The target was a PilZ domain-containing protein from Sphingobium, possibly a single domain of it, with this sequence: MTQEAPRIAPDMPRQRRETARDLVDFPTSIERGDTRLDVRLIDVSARGFHARCSDARFVRGEAVSVWLPQCGLVQARVMWGLRGCFGAQFMVPIDARTYPDILATLRGPAPANKAQGALPD

Its site combined strands bearing aromatic and aliphatic side chains with loops rich in arginine. The starting design, a 79-residue minibinder, read: NPYPELDKMNPEDGLSIYQTYAMSAEIETAEDMRNVIEKVRYKLKNFPKYKYLMKRPEVKALVEEGLKELEEQLREMEQ

Here is the predicted structure of the unmutated complex.
């Protein structure tokens, strides 16, 4: 029995502690203090989100509020930050009964090439 | 050039794209942060798309700065 050589394949990273997450691409805004910043949500779960924001940097521990459909401004705390992006955890997880509807809205079903109503002109 | 779209990508957008897979994990503990850092490094080393992106000096600098920042945050979590 081999104790010291767990042969995790190089193309199979460890996935422990990863929760299910949903990829999105949703422009929205956050508030940090009295400043409103535009961000793009990259992924979400009921417990948190990852966003891009080229206009500011975020550090662990900062309080932010993110606008989400159906919920309005939802309080979160920054868990990590990089240039141009950050991850945050909701202060209160999104209700599991509400989360699927929020996710559906974040993923938006109306691609421009399918939208006949986009012929407004 | 096997990835011509990557030559036109804004460096910060390129960083966000490949980091999304590594950084959407919920990070609460130092172990969580170590796993994220390990996953990012694994992808940078083993995925040809990311290795190609790293040939761009401005992308490489951003990625290395980002990993350094995560490692600093890990050190703070381990105090």
């Amino acid at each position: 029995m081999t104790q010291e050589a767990p042969r995790i394949a190089p193309d199979m990273p460890r996935q422990r502690r990863e929760t299910a997450r949903d990829l999105v691409d949703f422009p929205t805004s956050i508030e940090r203090g009295d400043t409103r910043l535009d961000v793009r949500l990259i992924d979400v779960s009921a417990r948190g989100f990852h966003a891009r924001c080229s206009d500011a940097r975020f550090v662990r521990g900062e309080a932010v509020s993110v606008w989400l459909p159906q919920c309005g401004l939802v309080q979160a705390r920054v868990m990590w930050g990089l240039r141009g992006c950050f991850g945050a955890q909701f202060m209160v997880p999104i209700d599991a009964r509400t989360y699927p509807d929020i996710l559906a809205t974040l993923r938006g079903p109306a691609p421009a090439n399918k939208a006949q109503g986009a012929l407004p002109d | 050039n096997p990835y011509p779209e990557l030559d036109k990508m804004n460096p910060e957008d390129g960083l966000s794209i490949y980091q999304t897979y590594a950084m959407s994990a919920e990070i609460e503990t130092a172990e969580d942060m170590r796993n994220v850092i390990e996953k990012v490094r694994y992808k940078l080393k083993n995925f040809p798309k990311y290795k190609y992106l790293m040939k761009r000096p401005e992308v490489k600098a951003l990625v290395e700065e980002g990993l350094k920042e995560l490692e600093e945050q890990l050190r703070e979590m381990e105090q």

All structures and binding outcomes described here were calculated, and none was measured. Each candidate carried swaps in the parent sequence, the best binder up to that point, which was replaced only after a predicted gain. Residues belong to the binder unless marked as the target's.

The first candidate, E12→N, E28→D, L67→M and M77→G, gave a predicted loss. Neither it nor the parent could be placed reliably on the target, so contacts offered no explanation.

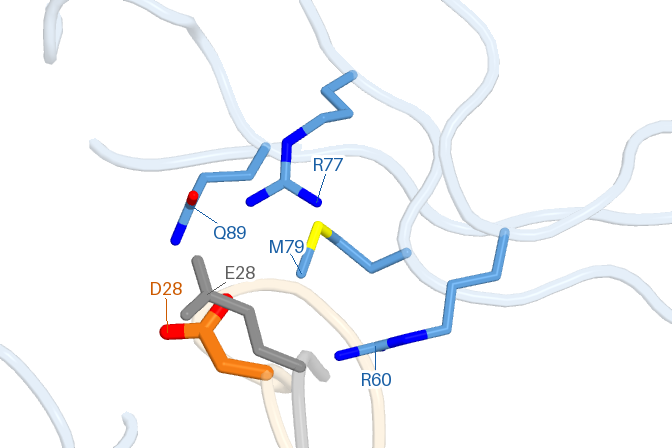
E28→D is overlaid near target R60, R77, M79 and Q89, with the old side chain gray, the new one orange and target residues blue. Here and below, any dashes link polar atoms that lie close in one sampled model; the discussion ignores those that don't recur across predictions.

S16→P, Y21→R, E31→Y and L67→E were disfavored by the calculation. No dependable pose emerged. Proline may have disturbed helix 2, since it cannot donate a backbone hydrogen bond.

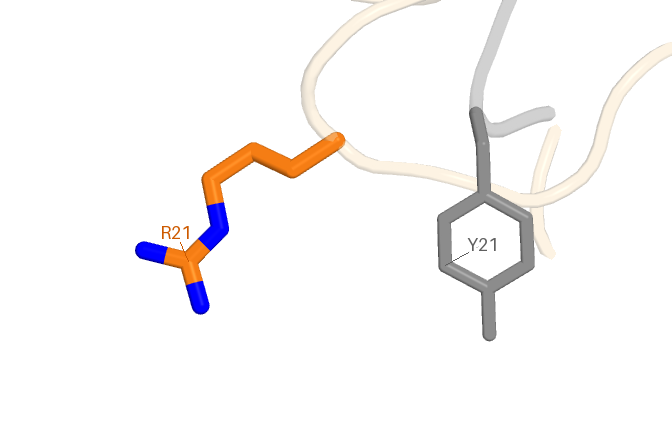
Y21→R is overlaid, with no target residue close enough to draw.

E26→Y with K39→Y left predicted affinity about unchanged, and the parent was kept. Contacts did become discernible: Y26, in a loop, lay against target R21 and R47 and hydrogen-bonded to target S45, while Y39 in helix 3 met target M12.

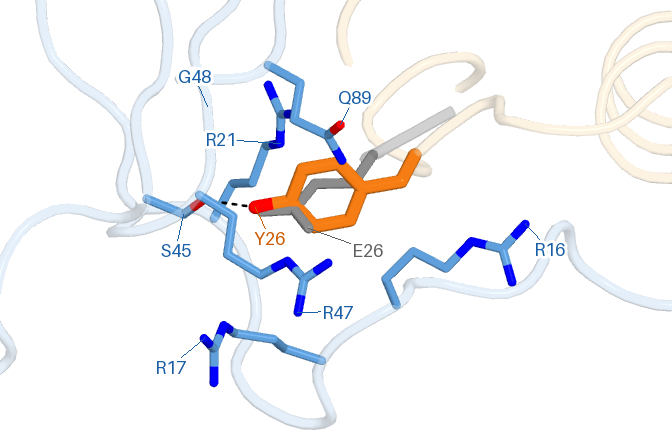
E26→Y is shown near target R21, S45 and R47.

For D13→E, E28→R, K39→R and L70→E, predicted affinity was lower. The binder's placement was uncertain, leaving the cause open.

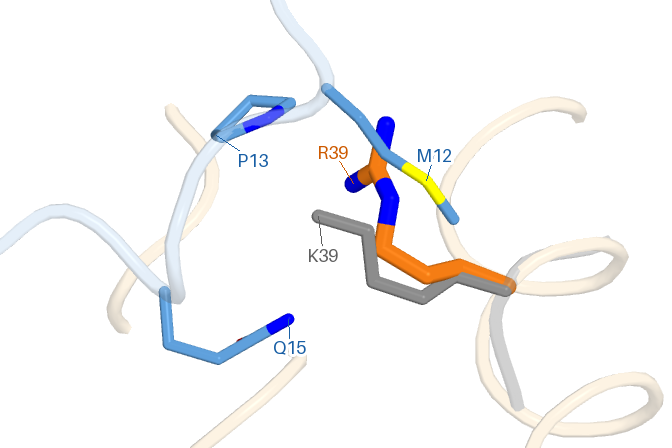
K39→R is overlaid near target M12, P13 and Q15.

S16→I in helix 2 and V36→D in helix 3 brought a predicted gain and entered the parent sequence. The binder now had a defined pose, but neither new residue touched the target consistently. Trading valine for an acid may have suited the arginine-rich site, although the swaps were not tested separately.

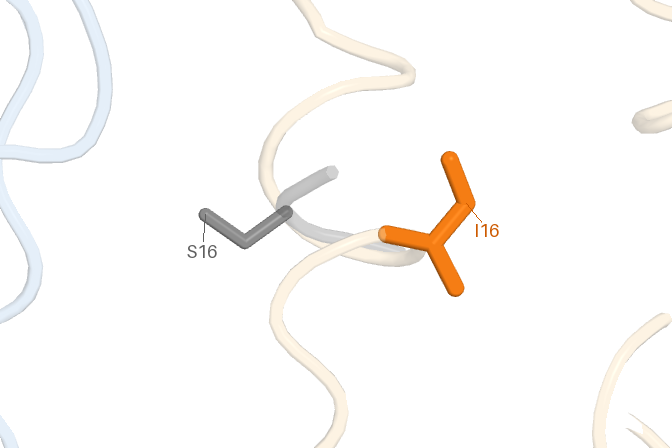
S16→I is overlaid, with no target residue within drawing range.

L15→Y, E26→P, K39→R and E65→D were predicted to be harmful. In the parent, L15 had rested on target I42, and salt bridges had joined E26 to target R17 and R47, K39 to target E18, and E65 to target R83. The candidate had no reliable pose. Proline removed an acid between two arginines, one plausible cause.

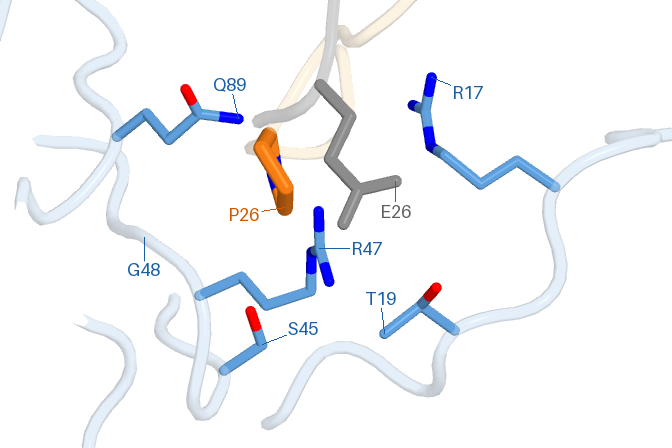
E26→P is shown near target R17, T19 and R47.

Y18→R with L70→M produced a large predicted loss. Y18 had lain against target I42, R52 and C85, and L70 against target L82; afterward the pose was unresolved. Placing a positive charge beside target R52 may have been costly.

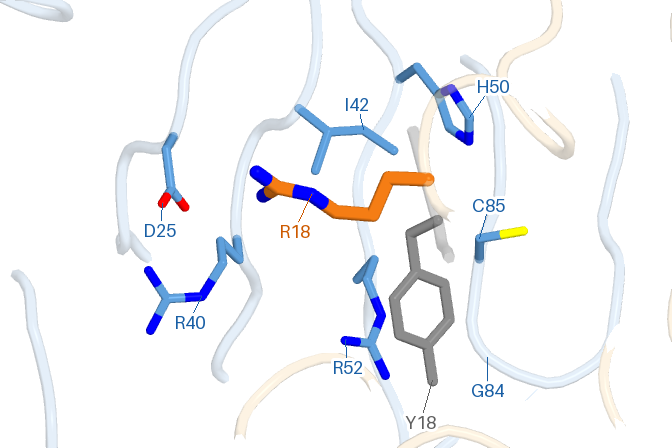
Y18→R is shown near target I42, R52 and C85.

Y21→T and L44→T were strongly favored by the calculation and were carried forward. Y21 had leaned on target L82, whereas T21 only grazed target R21 and D121; position 44 made no lasting contact in either form. Elsewhere, M9, Q19 and A25 gained contacts with target L119, W80 and A88, respectively. A smaller residue at 21 perhaps let helix 2 and the following loop settle differently.

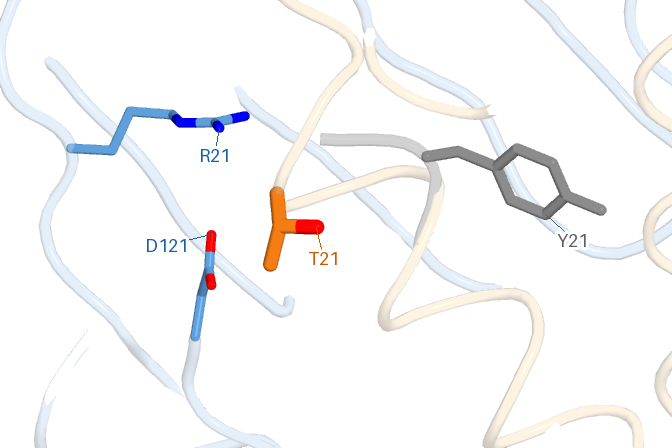
Y21→T is overlaid near target R21 and D121.

With A25→P and Q73→M, predicted affinity was much lower. Loop position 25 moved from target A88 to target G48 and H50. In helix 5, M73 reached target W80 but gave up glutamine's contact with target V59 and its hydrogen bonds to the backbone of target R60 and G81. The binder shifted, breaking hydrogen bonds from S24 to target E18 and from the E26 backbone to target R16, which may explain the loss.

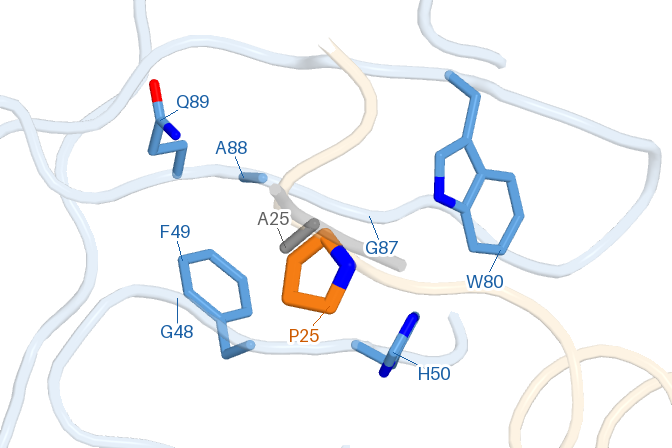
A25→P is shown near target G48, H50 and A88.

K39→W and K49→Y gave a predicted loss. W39 kept lysine's contact with target P13, added target M12, and exchanged a hydrogen bond to target Q15 for one to the backbone of target R14. However, positions 49 and 9 both left target L119, and Q19 left target W80, possibly outweighing the added packing.

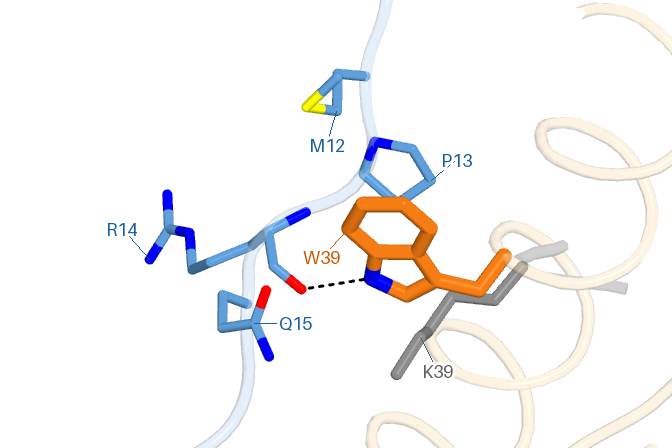
K39→W is shown near target M12, P13, R14 and Q15.

A25→P paired with K39→E was strongly disfavored by the calculation. P25 lay on target G48 and F49 instead of A88, while E39 left target P13 and Q15 for R14. Again the binder moved, and S24 lost its bond to target E18.

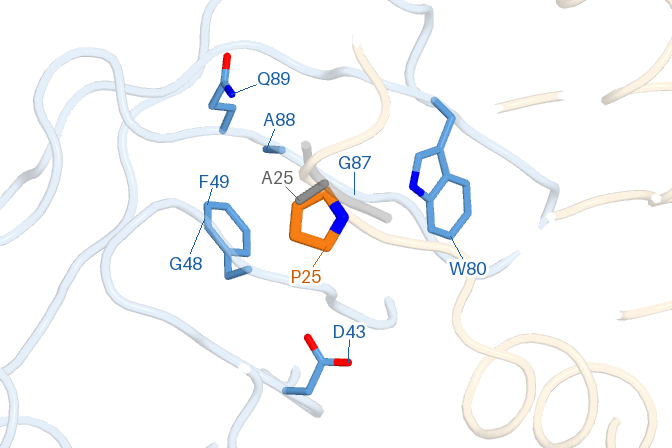
A25→P is shown near target G48, F49 and A88.

Y3→W, T21→H, M23→W and E26→T were predicted to be very harmful. E26 had formed a salt bridge with target R47 and hydrogen bonds with target R16 and T19; the shorter, neutral threonine merely brushed that R47. W23 lay on target R21 without M23's backbone bonds to target R21 and H50, H21 took over contact with target W80, and position 3 stayed uninvolved. Losing the loop's polar anchors probably contributed to the altered pose.

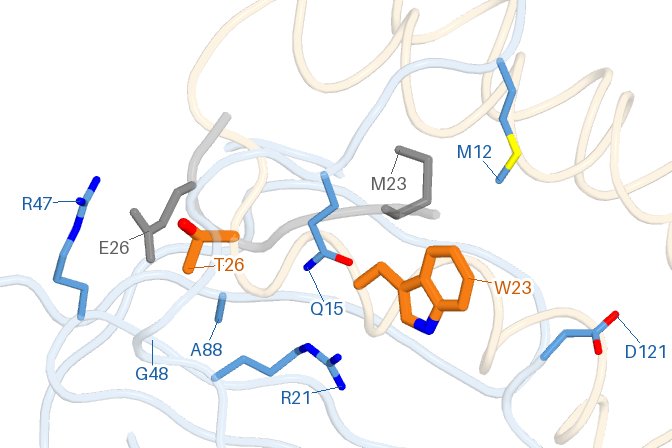
E26→T and M23→W are shown near target R21, R47 and G48.

For Y18→I, A25→P, R56→K and Q73→M, predicted affinity was higher, and this candidate became the parent sequence. P25 kept alanine's contact with target A88 and also nestled against target R21, G48, F49, H50 and G87, where the glycines plausibly left room for its ring. M73, again giving up glutamine's hydrogen bonds, met target W80, as did T20. I16 reached target C85, and K39 paired with target E18.

A25→P and Q73→M had been strongly disfavored on the same parent, so Y18→I, R56→K or both made the difference. Neither position contacted the target steadily before or after, suggesting an indirect effect.

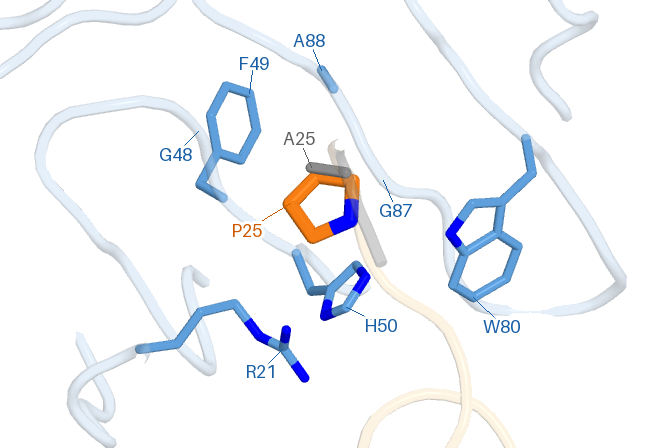
A25→P is shown near target R21, G48, F49, H50, G87 and A88.

D32→Y and G66→L led to a large predicted loss. D32 had formed a salt bridge with target R16, and G66 had skimmed target L82; the candidate could not be placed with confidence. The missing charge, crowding by leucine, or both could have been responsible.

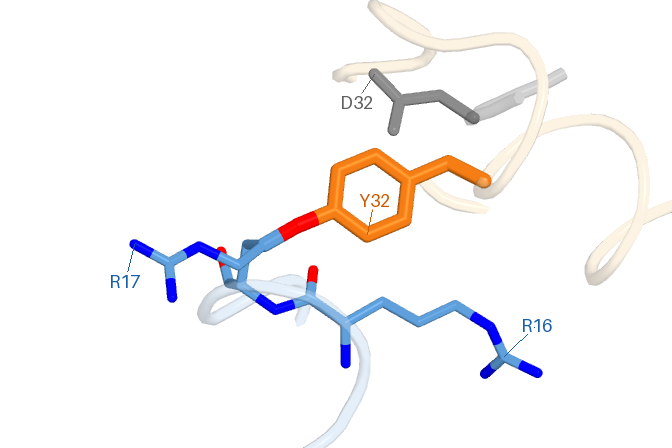
D32→Y is shown near target R16 and R17.

D13→E, Q19→F, M33→F and K39→E were predicted to be harmless, but offered no gain and were not retained. E13 preserved the salt bridge to target R52. F19 added target W80 to its contact with target L82, F33 engaged that tryptophan more fully, and position 39 switched its salt bridge from target E18 to R14. The shifted pose cost backbone bonds from M23 and E26, perhaps offsetting the aromatic packing.

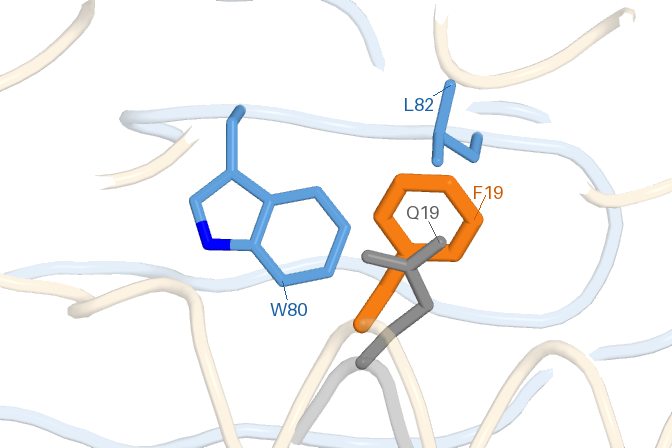
Q19→F is shown near target W80 and L82.

The calculation strongly disfavored E26→Y, D32→E, K39→E and F47→E. Y26 still touched target R47 and bonded to target S45, but lacked glutamate's salt bridge and its bonds to target R16 and T19. Positions 32 and 39 lost their bridges to target R16 and E18, and position 47 its faint contact with target M12. Extra acids apparently could not replace well-placed ones.

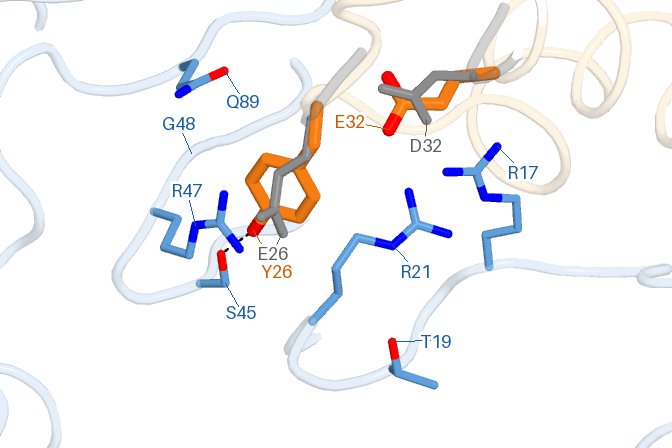
E26→Y and D32→E are shown near target R17, S45 and R47.

With D13→E, T21→Y, A22→L and D36→V, predicted affinity was far lower. Valine removed the salt bridge that D36 by now made with target R16. Y21 reached target L119, L22 found no steady partner, and the displaced binder lost contacts at positions 13, 16 and 20. Since E13 had been tolerated earlier, the other swaps were likelier causes.

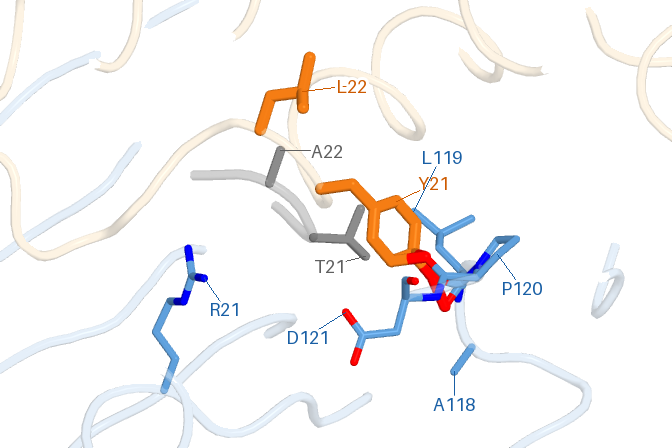
T21→Y and A22→L are shown near target R21, L119 and D121.

P25→A with D36→V gave a large predicted loss. Alanine only grazed target R21 and H50 where proline had fitted closely, and the bridge from position 36 to target R16 vanished. The pose changed, drawing D13 and I16 off target R52. Either reversion could have contributed.

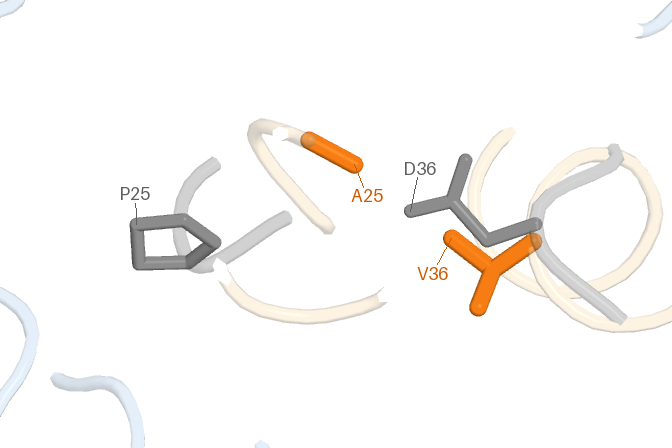
P25→A and D36→V are overlaid, with no target residue near enough to draw.

L15→W, T20→Y, M23→L and M77→K were predicted to be very harmful. T20 had fitted among target I42, H50, W80 and C85, a space possibly too tight for tyrosine. M23 had rested on target W80, M77 on target R60, and L15 lightly on target R83. No trustworthy pose remained to distinguish the effects.

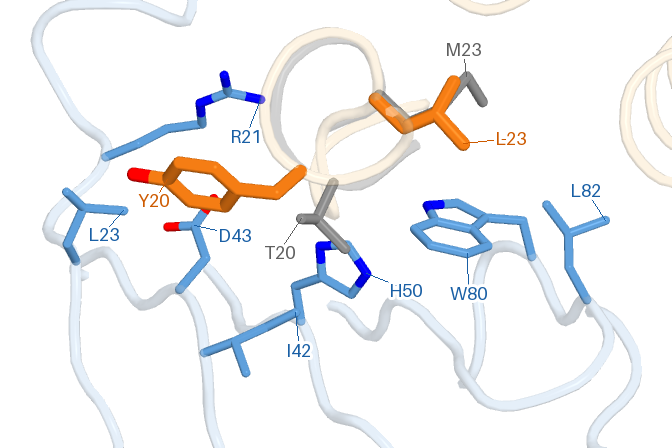
T20→Y and M23→L are shown near target R21, I42, H50 and W80.

The best design overall carried S16→I, Y18→I, Y21→T, A25→P, V36→D, L44→T, R56→K and Q73→M. It had a confidently modelled interface and a large predicted gain over the start, and it read: NPYPELDKMNPEDGLIIIQTTAMSPEIETAEDMRNDIEKVRYKTKNFPKYKYLMKKPEVKALVEEGLKELEEMLREMEQ

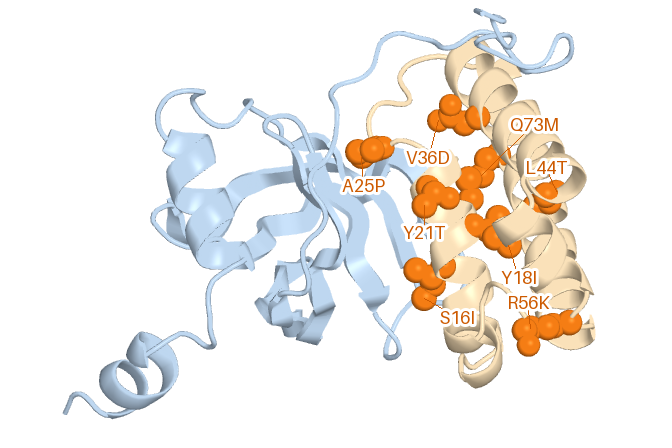
The final complex shows the target in pale blue, the binder in pale orange and side chains changed from the start as orange spheres.

Against this target, the predictions favored compact residues over the strands: T20 among target I42, H50, W80 and C85, and P25 against target G48, F49 and G87, although proline was favored only alongside I18, K56 and M73. Hydrophobic M23, I27 and M73 surrounded target W80, while I16 covered target C85 and L70 covered target L82.

Around this center, they favored acids placed opposite particular arginines: E26 at target R47, D32 and D36 at target R16, D13 at target R52, E65 at target R83 and E69 at target R57. The changes to avoid, judged from combined swaps, were bulky residues at 20 and 21, loss of the acids at 26, 32 and 36 once their salt bridges had formed, and swaps that pulled the loop from 23 to 26 off its hydrogen bonds without compensating contacts.